The starting design is a nanobody (VHH) of 114 residues, modelled against a cytotoxic translational repressor of a toxin-antitoxin stability system from unclassified Candidatus Nanohaloarchaea. The target sequence may be one domain of that protein.

Target: MNYSFKETAKNSLEELDVDEVKEILRLIEEMIEEGFSHPKVKMIKERNGDWVYRLKVDRENTNHRVFLDYVEGDIKILDIMHRDVAYEGKYGNG

Starting design: QVQLVESGGGLVQAGGSLRLSCAASGSIFGLYVEGWYRQAPGKQRELVAAITSIEIIHYADSVKGRFTLSRDNAKNTVYLQMNSLKPEDTAVYYCNVSYKRDYWGQGTQVTVSS

Predicted structure:
Amino acid sequence: MNYSFKETAKNSLEELDVDEVKEILRLIEEMIEEGFSHPKVKMIKERNGDWVYRLKVDRENTNHRVFLDYVEGDIKILDIMHRDVAYEGKYGNG
Amino acid sequence: QVQLVESGGGLVQAGGSLRLSCAASGSIFGLYVEGWYRQAPGKQRELVAAITSIEIIHYADSVKGRFTLSRDNAKNTVYLQMNSLKPEDTAVYYCNVSYKRDYWGQGTQVTVSS
């Protein structure tokens, strides 16, 4: 199973502390190994009605939400946002 | 079993240069984050530079423009080129490989004399 990052997600990682990046990548790999039944993964409905997977990263100093799609056997990381702002736009209630 | 072998530390005069190397054993290299931390006596360990699996490189503000992190995936080795060294750079430098958990080298002493 391969995964890739959309440019928005890459830009978010560039702005995070390295310790936050480590925890986020660690949780992504954990999800890949366990599958989408992983307890931190949930399908949520975007404001526009589309479905997306959300990985919840809540560890020590890292409180982020990772939004991703699963298409044709590949995972695409769409956005990485701090929990305080993650649901203010397309992934929240309008 | 993961082993990290650090080299390249030593004593150098201010303004000089050193190149640190860290070779990782096993298949963990290049998967998450690799880099260097340092710890001076009486201080907390701090990030110096790190590179991610997606080629994003972070530098501490105190070393930007003077230190360069690079990675050779064929040799499972990460390098830290340290130029324009200052006495404030004196510390034990630790290689770090993060894959599922953090792996640390034993440390290599860098001493910059004035």
């Amino acid at each position: 199973m391969n995964y890739s990052f959309k440019e928005t997600a890459k830009n978010s990682l560039e702005e995070l502390d390295v310790d936050e990046v480590k925890e986020i990548l660690r949780l992504i790999e954990e999800m890949i190994e366990e599958g989408f039944s992983h307890p931190k993964v949930k399908m949520i409905k975007e404001r526009n009605g589309d479905w997306v997977y959300r990985l919840k990263v809540d560890r020590e100093n890292t409180n982020h939400r990772v939004f991703l799609d699963y298409v044709e056997g590949d995972i695409k990381i769409l956005d990485i946002m701090h929990r305080d702002v993650a649901y203010e736009g397309k992934y929240g209630n309008g | 079993q993961v082993q990290l072998v650090e080299s390249g530390g030593g004593l150098v005069q201010a303004g000089g240069s050193l190149r640190l190397s860290c070779a990782a054993s096993g298949s963990i290299f290049g998967l998450y984050v690799e880099g260097w931390y340092r710890q001076a006596p009486g201080k907390q360990r701090e990030l110096v530079a790190a590179i991610t699996s997606i080629e994003i490189i972070h530098y501490a503000d105190s070393v930007k423009g003077r230190f360069t992190l690079s990675r050779d995936n064929a040799k499972n080795t990460v390098y830290l080129q340290m130029n324009s060294l200052k006495p404030e750079d004196t510390a034990v430098y630790y290689c770090n490989v993060s894959y599922k958990r953090d792996y640390w080298g034993q440390g290599t002493q860098v001493t910059v004399s004035s």

Numbering runs sequentially along each chain, rather than by an antibody scheme. All structures and effects on binding here are computed, not measured, and may be mistaken.

The nanobody lies across a largely helical face of the target. Target K22 sits in the middle, hydrogen bonding to the binder's Y37 and N96, forming a salt bridge with D102, and resting against V33 and S98. To one side, the binder's L47, A50 and H58 gather around target V18, while I54 meets target F5 and I56 covers target K10, L13 and E14. To the other, the binder's Y32 lies over target L25, R26 and E29. CDR3 also holds target R26 through S98, D102 and the backbone of K100, whose side chain pairs with target E33. Each variant is built on the incumbent, the best design so far, and compared with it.

The first variant, N96D in CDR3, leaves predicted affinity about the same. The hydrogen bond to target K22 becomes a salt bridge, and the binder's Y32 loses touch with target L25. Asparagine and aspartate both offer the lysine an oxygen, and the added charge may only repay the cost of shedding water. The starting design stays.

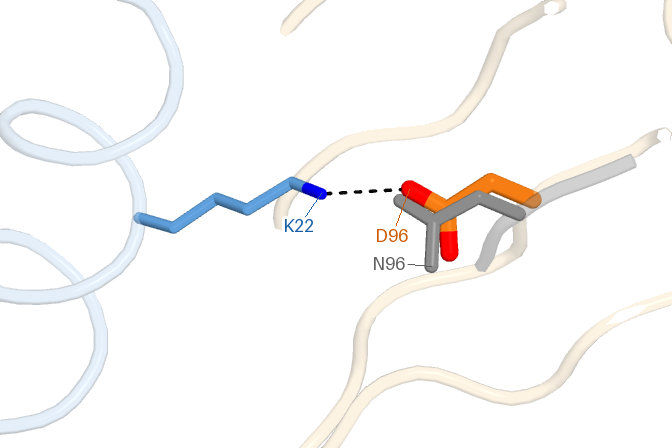
N96D beside target K22, with the old side chain in gray, the new one in orange and target residues in blue. Only one of the repeated predictions is pictured each time, with dashes for its possible hydrogen bonds; only those that persist from model to model count as bonds in the text.

R101P, also in CDR3, has no appreciable predicted effect. The arginine only grazes target R26, and the proline has no lasting contact, although the backbone of neighboring Y99 gains a hydrogen bond to R26. The arginine appears to contribute little, and the mutation is not kept.

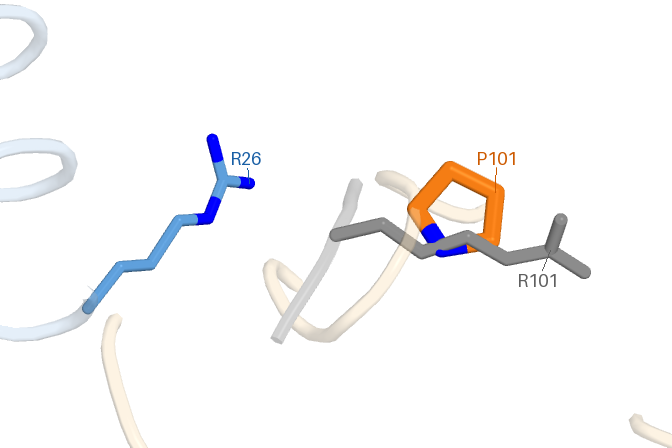
R101P with target R26.

With Y32L in CDR1, predicted affinity increases greatly. Leucine keeps the tyrosine's contacts with target L25 and R26 but gives up E29, and the binder's T52 now reaches L25 too. A plausible reading is that the tyrosine is too bulky here, and a smaller side chain lets the binder settle around the nonpolar L25. This variant becomes the incumbent.

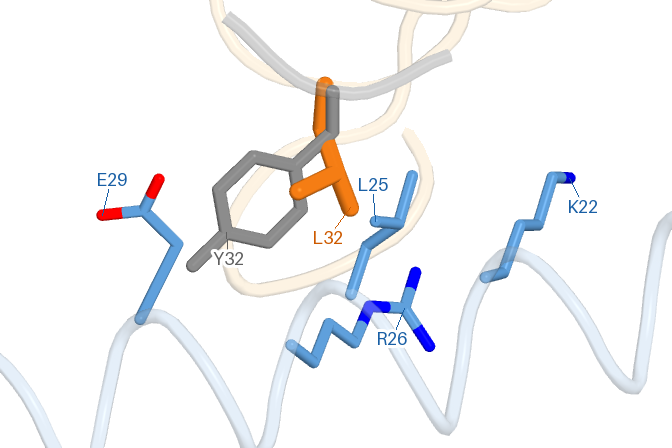
Y32L with target K22, L25, R26 and E29.

Predicted affinity holds steady with K100Y in CDR3. The salt bridge to target E33 disappears, and the tyrosine merely brushes target R26. Exposed charge pairs compete with water and are often worth little, which may be the case here. The incumbent keeps its lysine.

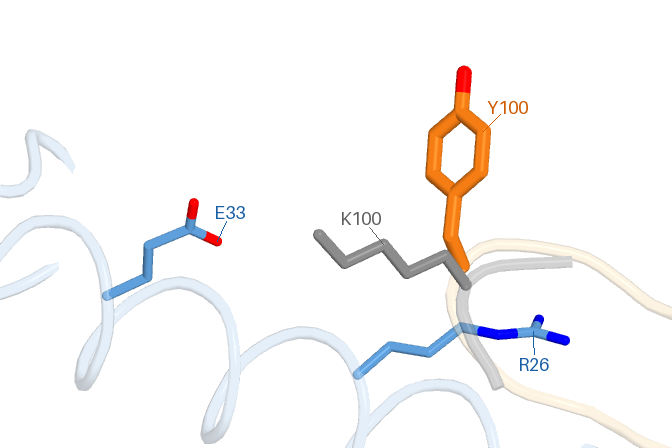
K100Y with target R26 and E33.

I54L in CDR2 is expected neither to help nor to hurt. Either isomer rests against the ring of target F5. Elsewhere, the binder's H58 gains contact with target E14 while T52 loses target L25. The two greasy side chains seem interchangeable, and isoleucine stays.

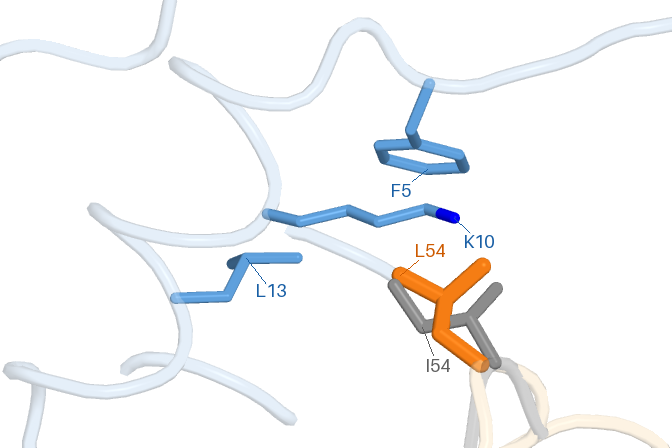
I54L with target F5, K10 and L13.

N96I in CDR3 is predicted to impair binding. Isoleucine cannot accept the hydrogen bond from target K22 and hardly reaches it. The binder's Y37 switches its hydrogen bond from K22 to target D19, A50 and T52 lose their contacts, and I54 picks up target L13. Stripping the lysine of polar partners probably explains the loss, and the variant is dropped.

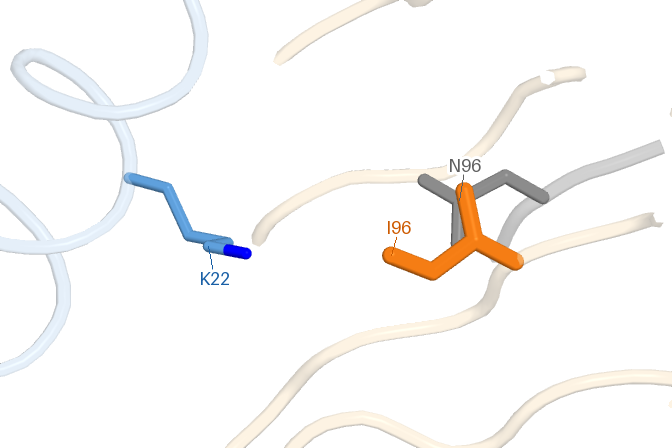
N96I with target K22.

For N96W, predicted affinity is lower as well. Tryptophan makes only glancing contact with target K22, which loses its hydrogen bonds to positions 96 and 37 and its contact with S98. The binder's H58 also lets go of the target L13 backbone. New contacts from L32 to target K22 and I54 to target L25 evidently do not compensate. With aspartate tolerated and both hydrophobic residues disfavored, position 96 seems to need a small hydrogen bond acceptor, so asparagine remains.

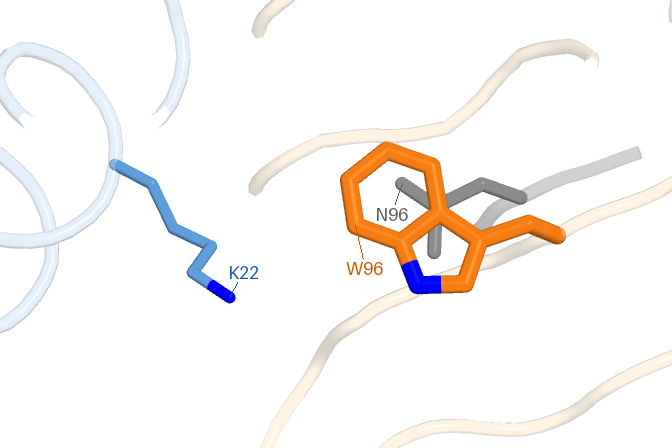
N96W with target K22.

The predicted effect of E34R in CDR1 is positive. Neither side chain keeps up any contact with the target, yet the loop's contacts shift: the binder's L31 now lies against target Y3, F5 and L25, while L32 withdraws from L25 and R26. The charge reversal may act indirectly, favoring a loop shape that brings L31 onto this hydrophobic patch, though the contacts do not show how. E34R joins Y32L in the incumbent.

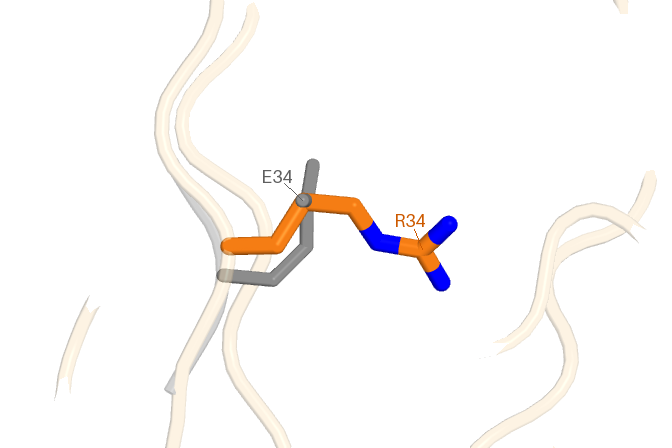
E34R, with no target residue near enough to be drawn.

Combining I56Q in CDR2 with S98Y in CDR3 makes little difference to predicted affinity. Glutamine trades the isoleucine's nonpolar contacts with target K10 and L13 for hydrogen bonds to the backbone of K10 and E14, and still leans on E14. Tyrosine lies along target K22 and R26 but loses the serine's hydrogen bond to R26. Meanwhile the binder's L31 leaves its patch, and L32 meets target L25 and E29. Gains and losses may cancel, but the two mutations cannot be judged separately. Neither is kept.

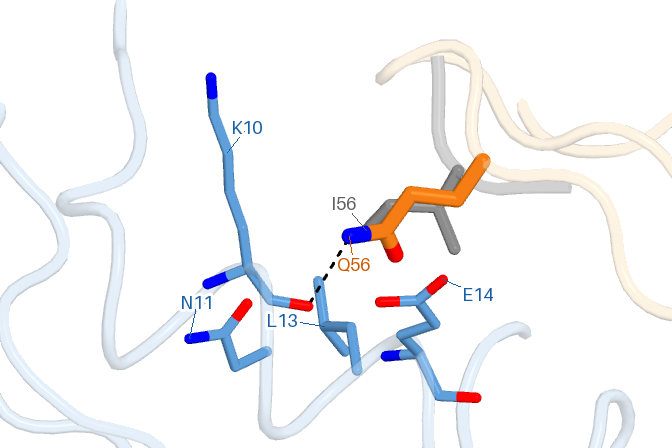
I56Q with target K10, N11, L13 and E14.

F29S in CDR1 is predicted to be neutral. Both the large ring and the small hydroxyl side chain only skim target E29, which suggests that this position has little part in the interface. The incumbent is unchanged.

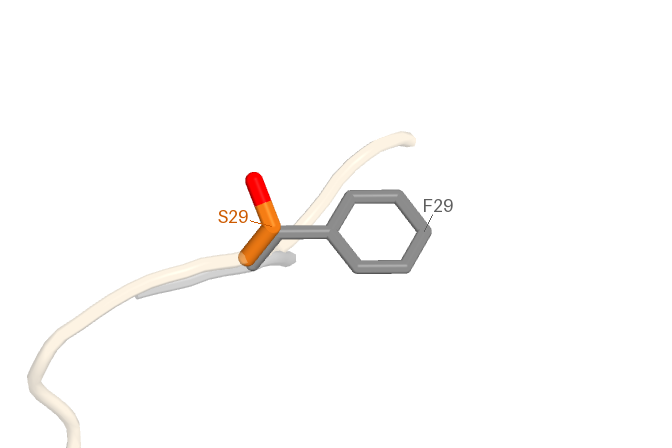
F29S, with no target residue close enough to appear.

Together, L32H in CDR1 and S98A in CDR3 are expected to help. Histidine, like the leucine by this stage, is only marginally in touch with target L25. Alanine keeps the serine's contact with target K22 and gives up the hydrogen bond to target R26, so that bond appears dispensable. These contacts do not explain the gain, and neither mutation can be credited alone. Both pass into the incumbent.

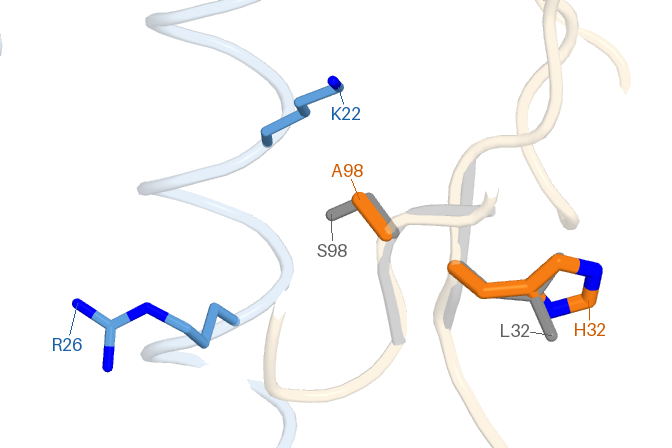
S98A and L32H with target K22 and R26.

D102Y in CDR3 sharply decreases predicted affinity. The aspartate forms a salt bridge with target K22, which a bulky, uncharged tyrosine cannot replace. The variant cannot be placed reliably on the target, so its new contacts are unknown. Lost charge or added bulk could be responsible, and the aspartate stays.

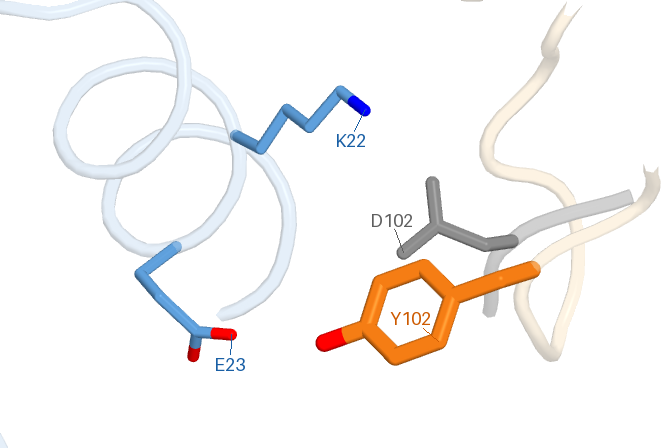
D102Y laid onto the earlier design's pose, with target K22 and E23.

I54L in CDR2, tried on the present incumbent, again leaves predicted affinity essentially unchanged. Leucine takes over the contact with target F5 and nothing else shifts, as fits a swap between hydrophobic residues of equal size. It is not adopted.

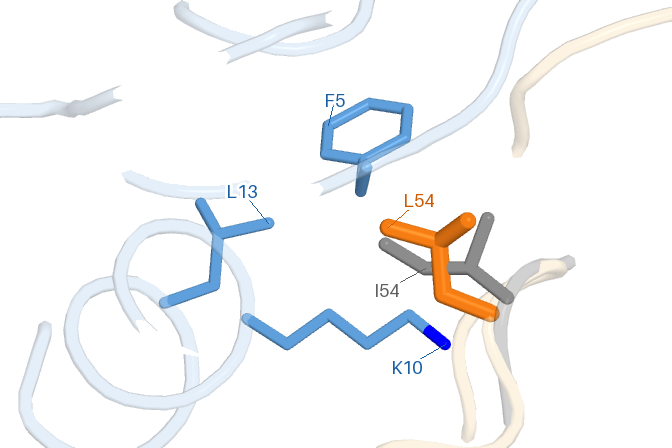
I54L on the updated incumbent, with target F5, K10 and L13.

When V33Y in CDR1 accompanies I54L in CDR2, predicted affinity is much lower. Leucine still meets target F5, and the tyrosine spreads over target V18, V21 and K22, where valine touches only K22. However, the binder's A50 loses V18, and H58 loses its hydrogen bonds to the backbone of target L13 and E14. Since I54L alone is neutral, V33Y is the likely cause, its ring perhaps wedging CDR2 away from the target. More contact at one residue can cost the fit of others, and the pair is rejected.

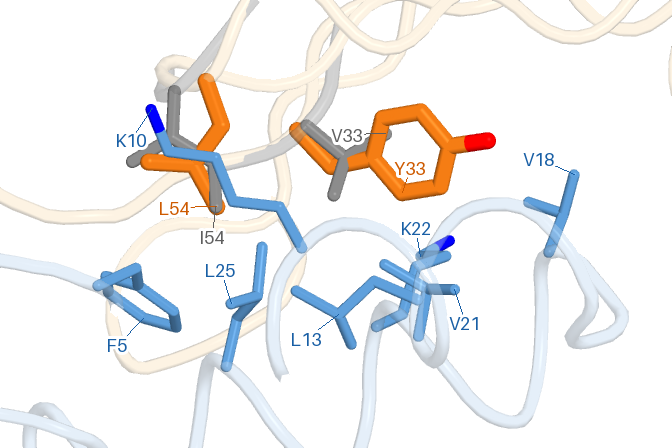
V33Y and I54L with target F5, L13, V18, V21, K22 and L25.

D102S in CDR3 has a strongly negative predicted effect. Serine gives up the salt bridge to target K22 and makes no persistent contact, and the binder's H58 slips off target E14. Because a small replacement fares badly just as a large one does, the missing negative charge is the simplest explanation for both. D102 is retained.

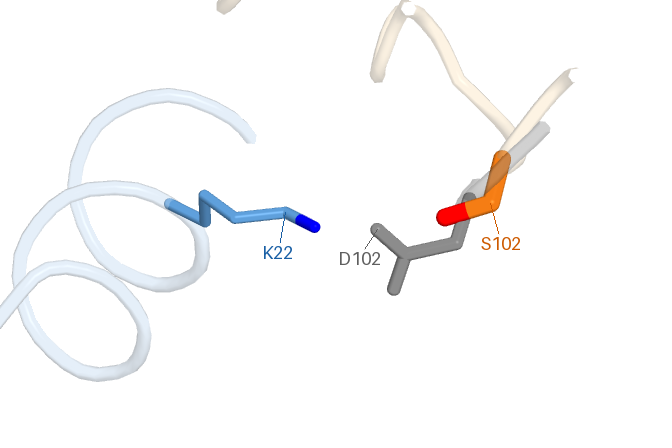
D102S with target K22.

With K100L in CDR3, predicted affinity hardly moves. Leucine exchanges the salt bridge with target E33 for contacts along target E29, E30 and E33, and the binder's Y99 also reaches E29. H58 loses a hydrogen bond to the target L13 backbone and its close fit against E14. As with tyrosine at this position, the charge pair looks expendable, but replacing it earns nothing, so the incumbent stands.

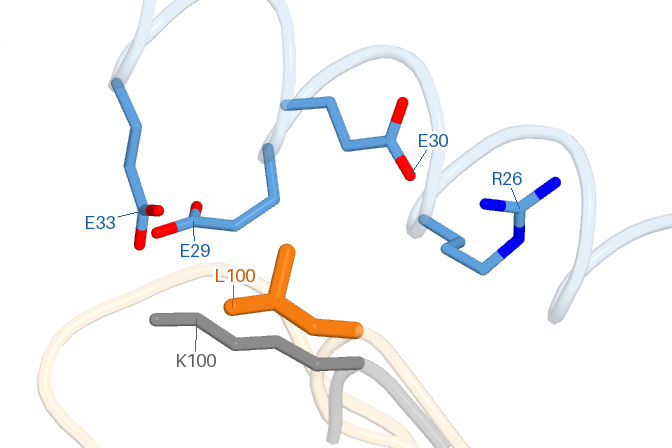
K100L with target R26, E29, E30 and E33.

G30K in CDR1 is expected to hurt. Glycine lies at the fringe of target Y3 and E29, whereas lysine rests against Y3 and hydrogen bonds to it through its own backbone. The binder's H58 loses its close fit against target E14. The added contacts do not account for the decline, though the loop may depend on backbone angles that glycine adopts most easily. Glycine stays.

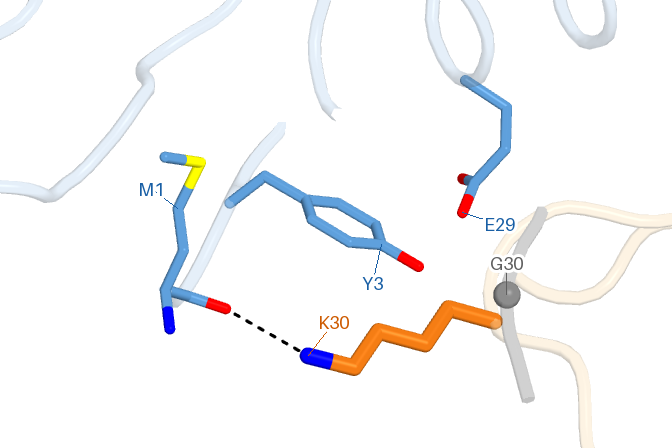
G30K with target M1, Y3 and E29.

H32D in CDR1 with A50W in CDR2 produces no clear change in predicted affinity. Aspartate, like histidine, scarcely meets target L25. Tryptophan extends the alanine's contact with target V18 to V21, but the binder's H58 loses its hydrogen bonds to the backbone of target L13 and E14, along with its fit against E14. Extra hydrophobic burial may be offset by those losses, although the pair's effects cannot be separated. Neither is carried forward.

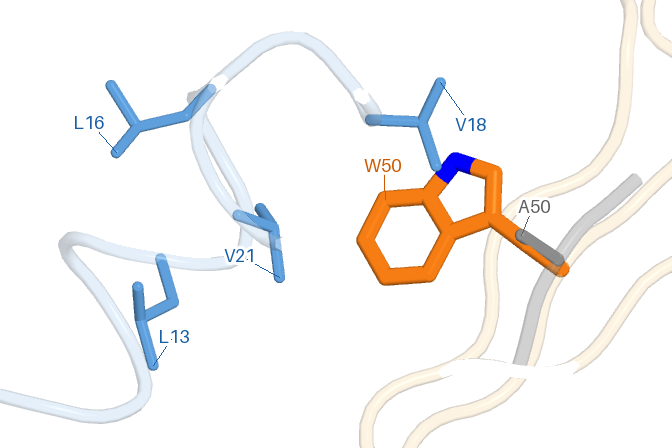
A50W with target L13, L16, V18 and V21.

The best design overall carries Y32H (reached by way of leucine), E34R and S98A. Its predicted affinity is much higher than that of the starting design, and its interface is modelled with confidence.

Final design: QVQLVESGGGLVQAGGSLRLSCAASGSIFGLHVRGWYRQAPGKQRELVAAITSIEIIHYADSVKGRFTLSRDNAKNTVYLQMNSLKPEDTAVYYCNVAYKRDYWGQGTQVTVSS

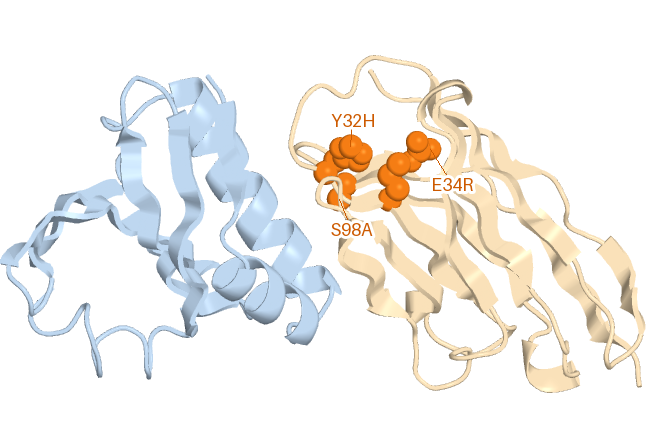
The whole final complex, with the target in pale blue, the binder in pale orange and the side chains that differ from the start as orange spheres.

The predictions favor, above all, a binder that satisfies target K22. That means a negative charge at position 102, a small acceptor such as asparagine or aspartate at 96, and the hydrogen bond from Y37, with compact V33 and A98 alongside. Around this center, the favored design matches nonpolar surface with nonpolar side chains: L31 against target Y3, F5, L25 and I28, isoleucine or leucine at 54 against target F5, and L47 and A50 against target V18. The binder's T52 adds contact with target L25, I56 covers target K10, L13 and E14, and H58 hydrogen bonds to the backbone of target L13, E14 and L16.

In CDR1, the predictions prefer something smaller than tyrosine at 32, arginine over glutamate at 34, and glycine over lysine at 30. Binder positions 29, 100 and 101 tolerate the replacements tried, without predicted gain. The changes to avoid are removing the charge at 102, putting a hydrophobic residue at 96, and crowding position 33 with a large ring.